# Tuning a Minibinder Against a Bacterial Transcriptional Accessory Protein

A phenylalanine on a loop of the target, a bacterial transcriptional accessory protein, offered its aromatic ring to two helices of a 94-residue minibinder. All structures described here were modeled, and all binding outcomes were predicted from them rather than measured.

Target sequence: MAFPLDPRDKIETFEFDPRVKTPEDLVTGMELPGIVTNITNFGAFVDIGVHQDGLVHISQLAYRFVKDPNEVVKLHQHVRVKVLEVDRRRHRISLTMKF

Starting binder: GDDDDDDDEEIIEMIKFYIKMLKKLKRELEDAFKSGNSRRFRQAASMGQETVREIVKKNDTDDSRFVKLAKEYRDLFEDYEDEFEAKQAKKKKQ

Co-folded model of the target and the binder:
């Protein structure tokens, strides 16, 4: 049984997508919830629940020219991302927020 | 008004910004390689290769000065990646 939500307030909760537990579960084009774990001058790293952060290049943060990722995302922010590429040999998960 | 040959100032600004990023990412990659920090190394390599792809995508031809420079960075990142992974494989073999 869930509490009714106050329409004037948003209760923010977060759960990883249960479909994925390891990088092997990822498929290009999957849309997943994630949490921003680090922000650099080059983009952001996002935990999507597979024990390996994905990366969002600065060009993939928004549909505009972004020079400072802090203008678009904040540490610990809940985001939705789409899987662009998974390279297991290089331990690389490439994500986008542009969709 | 100007035509497409006068260059889109915004696109050129973006490319120059990304080239500055490549210079910084090269430094990050080199530092991570020396320290043996595999997470930092792989993150820098990944960001660098994605930056290269963006520069190439925003140009119309492979003969562009910007594309040629980006491909030099691509080759450098690939060489570092190959050497890093060879070192990791050698460690596991021992």
């Amino acid at each position: 049984m869930a509490f009714p939500l106050d329409p004037r307030d948003k209760i923010e909760t977060f759960e990883f997508d249960p479909r994925v537990k390891t990088p092997e579960d990822l498929v290009t084009g999957m849309e997943l919830p994630g949490i921003v774990t680090n922000i650099t001058n080059f983009g952001a790293f996002v935990d999507i629940g597979v024990h390996q952060d994905g990366l969002v290049h600065i060009s993939q943060l928004a549909y505009r020219f972004v020079k400072d990722p802090n203008e678009v995302v904040k540490l610990h922010q809940h985001v939705r991302v789409k899987v662009l590429e998974v390279d297991r040999r290089r331990h690389r998960i490439s994500l986008t927020m542009k969709f | 008004g100007d035509d497409d040959d006068d260059d889109d100032e915004e696109i050129i600004e973006m490319i120059k910004f990304y080239i500055k990023m490549l210079k910084k990412l090269k430094r990050e990659l080199e530092d991570a390689f020396k320290s043996g920090n595999s997470r930092r190394f792989r993150q820098a390599a990944s960001m660098g290769q994605e930056t290269v792809r963006e520069i190439v995508k925003k140009n119309d031809t492979d003969d562009s000065r910007f594309v040629k420079l980006a491909k030099e960075y691509r080759d450098l990142f690939e060489d570092y990646e190959d050497e890093f992974e060879a070192k990791q494989a050698k460690k596991k073999k021992q």

That ring, target Phe42, lay against binder Met21, Lys24, Leu25 and Met47. The binder's first helix also covered target Phe65, its second crossed the target's strands, and its third reached target Arg90 and Arg92.

## Round 1: E50F

The computed result for E50F was tighter binding. In the second helix, the binder's glutamate had rested against target His57 and hydrogen-bonded to Ser94. Phenylalanine gave up that bond but kept both neighbors and also reached target Gln60 and Leu84. A broad nonpolar ring probably suited this patch better than a carboxylate, which is costly to shield from water. E50F was carried forward.

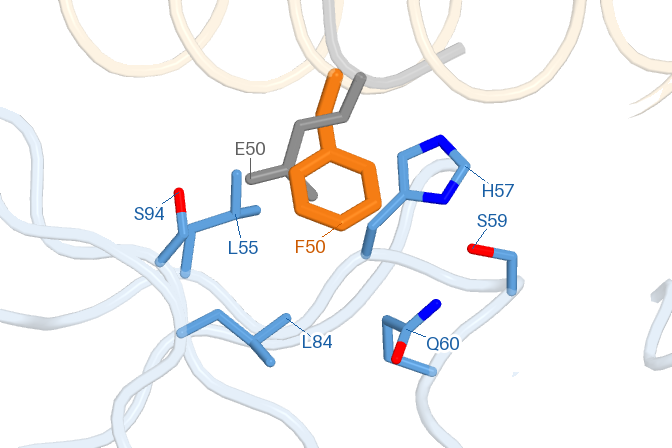
E50F, with the old side chain in gray, the new one in orange, and target residues including His57, Gln60, Leu84 and Ser94 in blue. The close-ups each come from a single predicted structure, whose polar contacts are dashed; some don't hold up in repeat predictions, and the text doesn't count them.

## Round 2: M21Q

For the M21Q variant, predicted affinity held steady. Binder Met21, in the first helix, had touched target Phe42 and Ile58. Glutamine stayed against the ring but exchanged the Ile58 contact for a hydrogen bond to the backbone of target Asn41. The trade appeared even, and Met21 stayed.

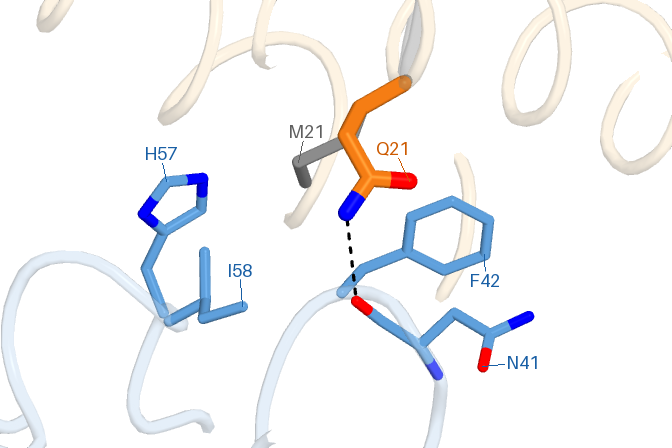
M21Q beside target Asn41, Phe42, His57 and Ile58.

## Round 3: E13D and Q43L

Relative to the best design so far, E13D with Q43L was predicted to be neutral for binding. Shortening binder Glu13 removed its salt bridge to target Lys67 and most of its contact with Phe65. In the second helix, leucine kept Gln43's contact with target Phe45 and added Leu55. A loss may have offset a gain, and neither mutation was kept.

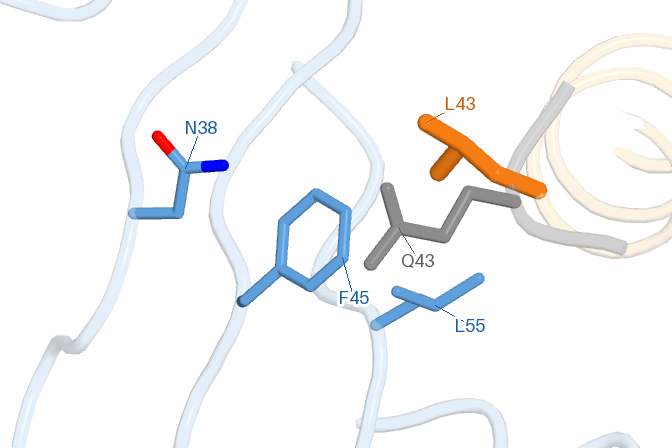
Q43L with target Asn38, Phe45 and Leu55.

## Round 4: K24M and M47E

K24M with M47E was predicted to leave binding unchanged. Methionine at binder position 24 leaned on target Phe42 as lysine had. Glutamate at 47 retained target Phe42, Phe45 and Leu55, lost Gly43 and His57, and hydrogen-bonded to Thr40, perhaps compensating for placing a charge among nonpolar groups. Binder Ser46 also lost its hydrogen bond to target Arg92. The pair was set aside.

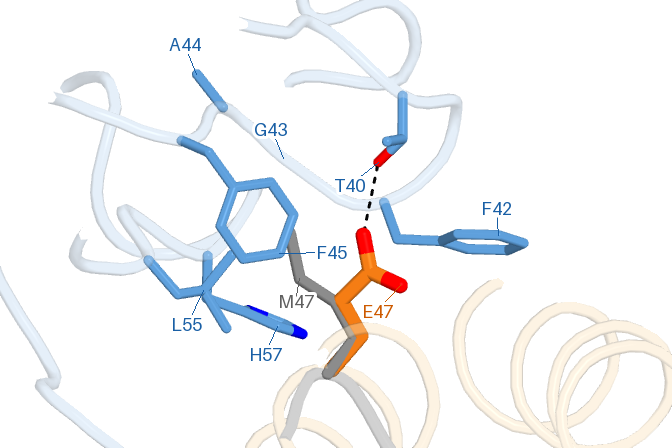
M47E among target Thr40, Phe42, Phe45, Leu55 and His57.

## Round 5: L29I

The prediction for L29I read as probably no real difference in affinity. Neither leucine nor its isomer made lasting contact with the target from this first-helix position, so Leu29 remained.

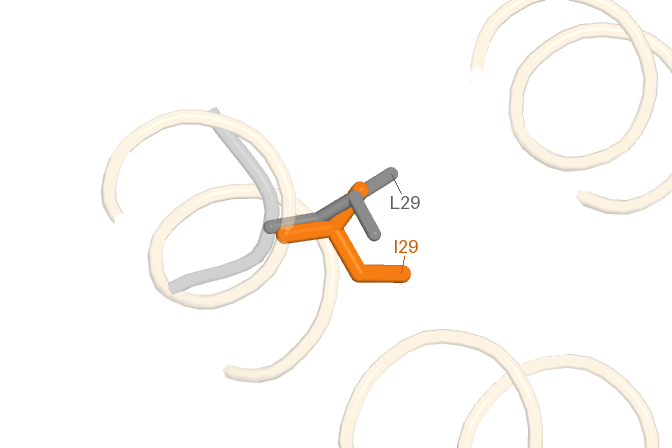
L29I, with no target residue near enough to be drawn.

## Round 6: S46Q

Computed binding for S46Q was unaltered. Binder Ser46, in the second helix, had touched and hydrogen-bonded to target Arg92. The longer glutamine still touched Arg92, reached target Leu55 and bonded instead to the backbone of Ile93. Meanwhile, binder Met47 lost contact with target His57. The extra reach brought no evident benefit, and serine stayed.

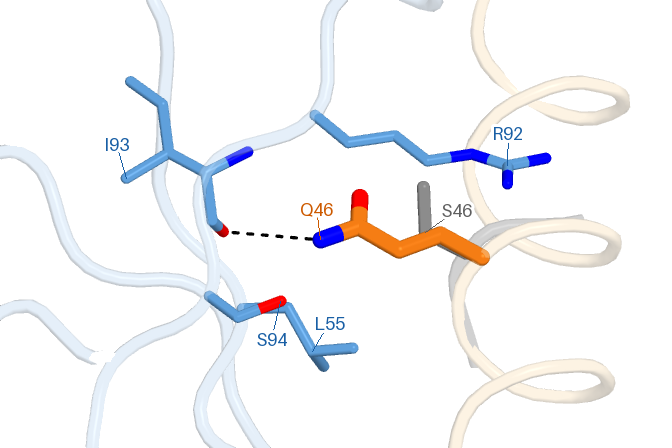
S46Q near target Leu55, Arg92, Ile93 and Ser94.

## Round 7: S46A

For the S46A variant, modeled affinity stayed level. Alanine remained against target Arg92 but lacked serine's hydrogen-bonding hydroxyl. That bond therefore seemed to contribute little, as often happens when water can take a partner's place. The mutation was not adopted.

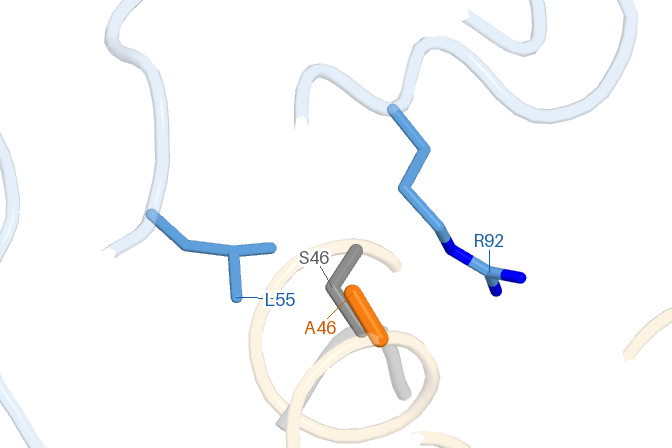
S46A beside target Leu55 and Arg92.

## Round 8: E81L

E81L was expected to be neutral for binding relative to the best design so far. In the third helix, leucine preserved contact with target Arg90 but gave up Glu81's salt bridges to Arg90 and Arg92. Binder Ser46 also lost its bond to Arg92. However, the binder's Glu78 and Glu85 formed salt bridges with target Arg90, suggesting that neighboring acids could stand in. Glu81 was retained.

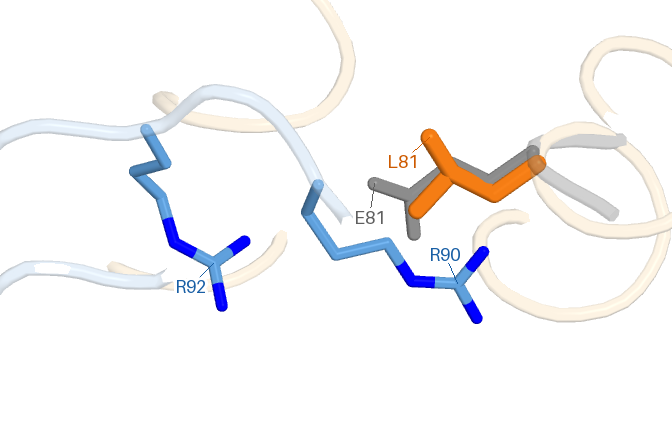
E81L with target Arg90 and Arg92.

## Round 9: M21Q and S46H

Against the best design so far, M21Q with S46H was predicted to make a better binder. Binder Gln21 again touched target Phe42 and traded Ile58 for a bond to the Asn41 backbone. Where serine had engaged only target Arg92, binder His46 nestled against Leu55, Arg92 and Ile93 and moved its hydrogen bond to Ser94. Binder Met47 gained target Thr40 and lost His57.

M21Q alone had been neutral, which pointed to histidine, either by itself or in combination with Gln21. Its flat, polar ring may have joined packing and hydrogen bonding in a way that small serine and alanine or flexible glutamine could not. Both mutations were carried forward.

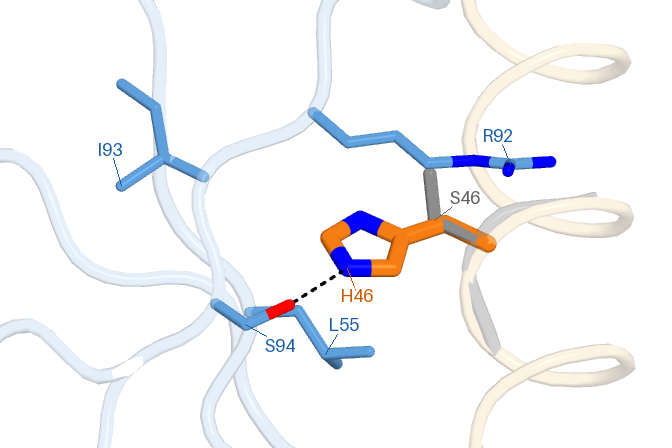
S46H among target Leu55, Arg92, Ile93 and Ser94.

## Round 10: M14Q

The modeling of M14Q suggested no real difference in affinity. Glutamine lay against target Phe65 as methionine had, while along the same helix binder Tyr18 gained contact with that ring and Glu13 lost it. Phe65 apparently accepted either arrangement, and Met14 stayed.

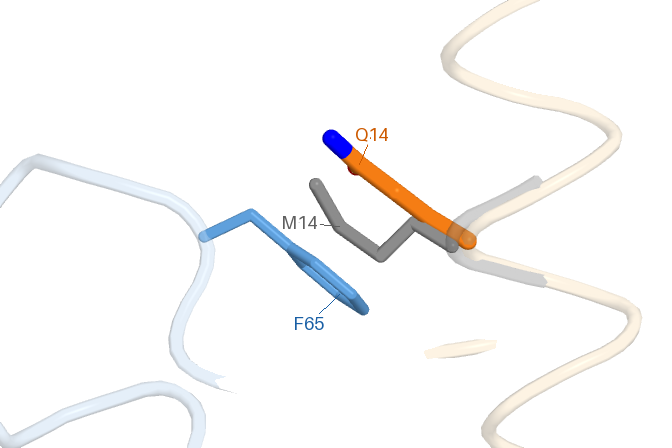
M14Q next to target Phe65.

## Round 11: E28L and M47E

E28L with M47E gave no change in computed binding. Binder Glu28, in the first helix, had lacked a consistent target partner, whereas leucine reached Phe42. Glutamate at 47 hydrogen-bonded to target Thr40 and kept methionine's contacts with Phe42, Phe45 and Leu55, but binder Arg42 lost its contact with target His91. Further covering Phe42 brought no net gain in this pairing, which was dropped.

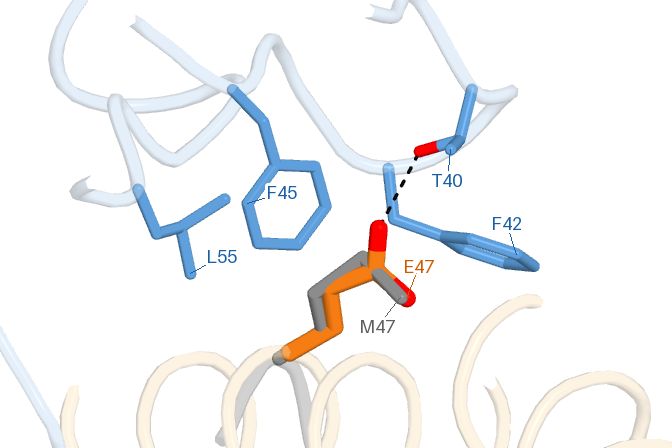
M47E with target Thr40, Phe42, Phe45 and Leu55.

## Round 12: M47E and R53K

For the variant carrying M47E and R53K, predicted affinity held steady. Binder Glu47 again bonded to target Thr40, and Lys53 preserved arginine's salt bridge to target Glu85, suggesting that either positive charge served. Binder Glu28 gained contact with target Phe42, while binder Arg42 lost target His91. Neither mutation was kept.

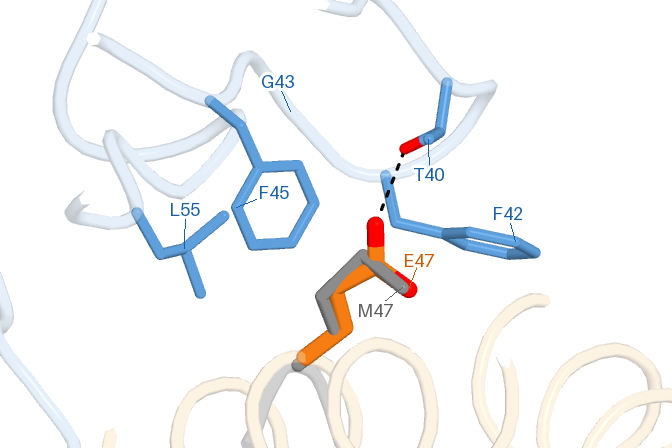
M47E near target Thr40, Phe42, Gly43, Phe45 and Leu55.

## Round 13: Q49M and E54V

Q49M with E54V, both in the second helix, was predicted to be neutral for binding. Methionine settled against target Arg92, which glutamine had only grazed. Valine still touched target Ser59 but could not replace glutamate's hydrogen bond. Farther away, binder Glu13 lost its contacts with target Phe65 and Lys67. These changes may have balanced out, and the pair was not retained.

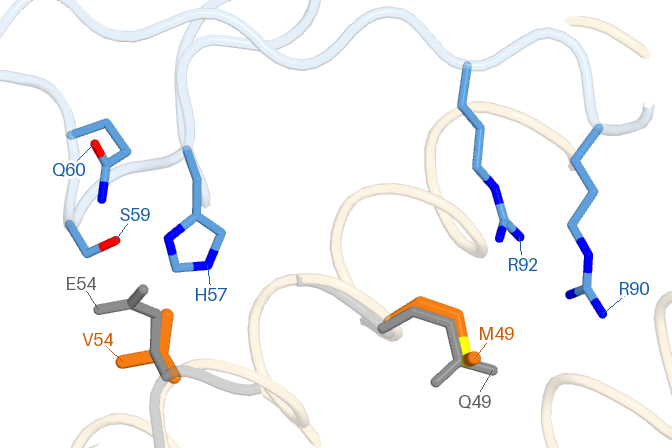
E54V and Q49M with target His57, Ser59, Gln60, Arg90 and Arg92.

## Round 14: D5G and L29I

Against the best design so far, D5G with L29I was expected to leave binding unchanged. Neither first-helix position engaged the target consistently, before or after mutation. Binder Glu81 lost its salt bridge to target Arg90, a shift that the local contacts did not explain. Both mutations were left behind.

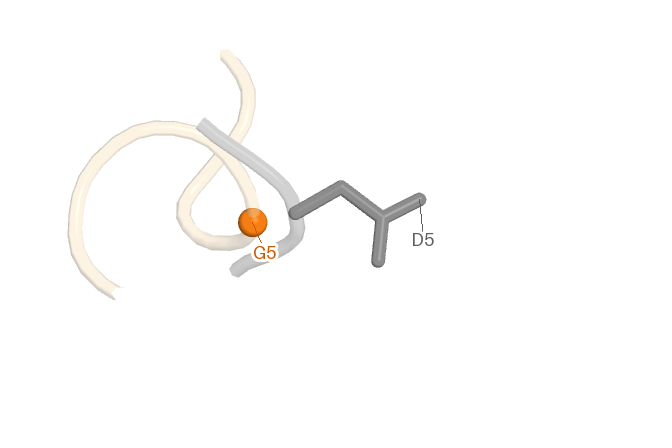
D5G, with no target residue close enough to show.

## Round 15: M47E and E54V

The prediction for M47E with E54V was probably no real change in affinity. Binder Glu47 gained the hydrogen bond to target Thr40, while Val54 forfeited the one to Ser59. Elsewhere, binder Glu28 reached target Phe42 and binder Gln43 bonded to target Asn38, but binder Glu13 and Arg42 lost their packing against target Phe65 and His91, respectively. The contacts seemed merely redistributed, and the pair was set aside.

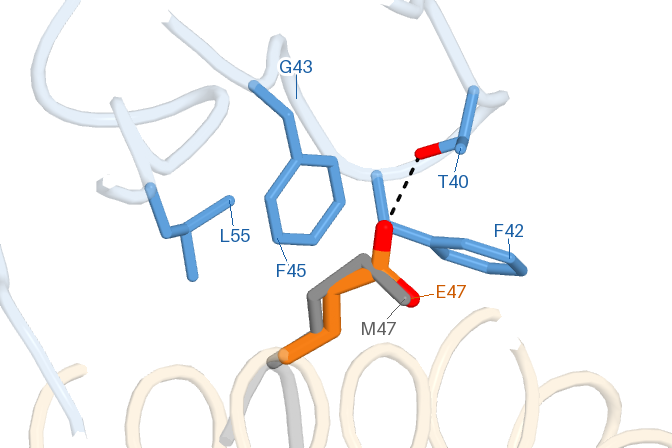
M47E beside target Thr40, Phe42, Gly43, Phe45 and Leu55.

## Round 16: Q49M

Computed binding for Q49M alone was unaltered. Methionine again made fuller contact with target Arg92 than glutamine had, this time without losses elsewhere. That contact therefore seemed worth little, which suggested that E54V had also cost little in round 13. Gln49 stayed.

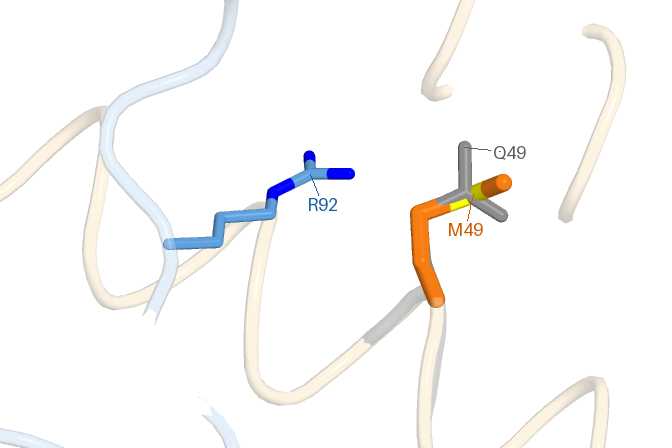
Q49M next to target Arg92.

## What this target wants from a binder

The best design overall carried M21Q, S46H and E50F. It was predicted to bind far better than the starting design, with a confidently modeled interface.

Final binder: GDDDDDDDEEIIEMIKFYIKQLKKLKRELEDAFKSGNSRRFRQAAHMGQFTVREIVKKNDTDDSRFVKLAKEYRDLFEDYEDEFEAKQAKKKKQ

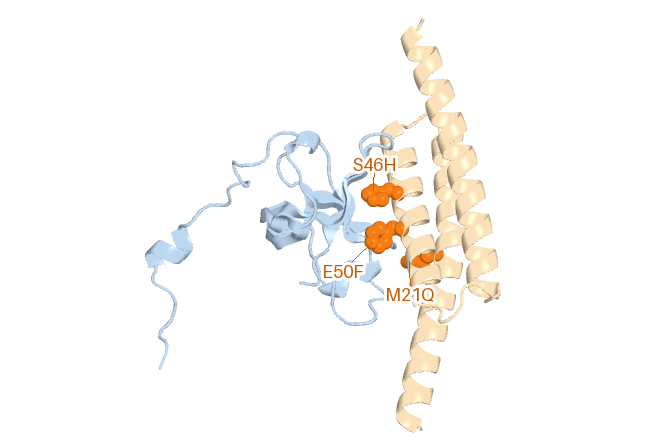
The whole final complex, with the target in pale blue, the binder in pale orange, and the M21Q, S46H and E50F side chains as orange spheres.

The predictions favored rings on the second helix, facing the target's strands. The clearest preference was for phenylalanine over glutamate at binder position 50, against target His57, Gln60, Leu84 and Ser94. One turn away, they favored histidine at 46, which could both pack and hydrogen-bond, although it was only tried alongside Gln21.

Around this center, the favored design covered the target's aromatic rings with side chains offering nonpolar surface. Binder Gln21, Lys24, Leu25 and Met47 surrounded target Phe42, binder Gln43 and Met47 met target Phe45, and binder Glu13, Met14 and Phe17 lay against target Phe65. Complementary charges completed the interface, with a positive residue at binder 53 facing target Glu85, binder Glu13 facing target Lys67, and third-helix acids facing target Arg90 and Arg92.

No variant was predicted to be clearly worse, so the things to avoid were mainly unproductive changes: mutating positions away from the target, swapping one contact for a similar one, or assuming that an added contact must help. M47E formed its new hydrogen bond in every pairing, yet none of those variants improved predicted binding.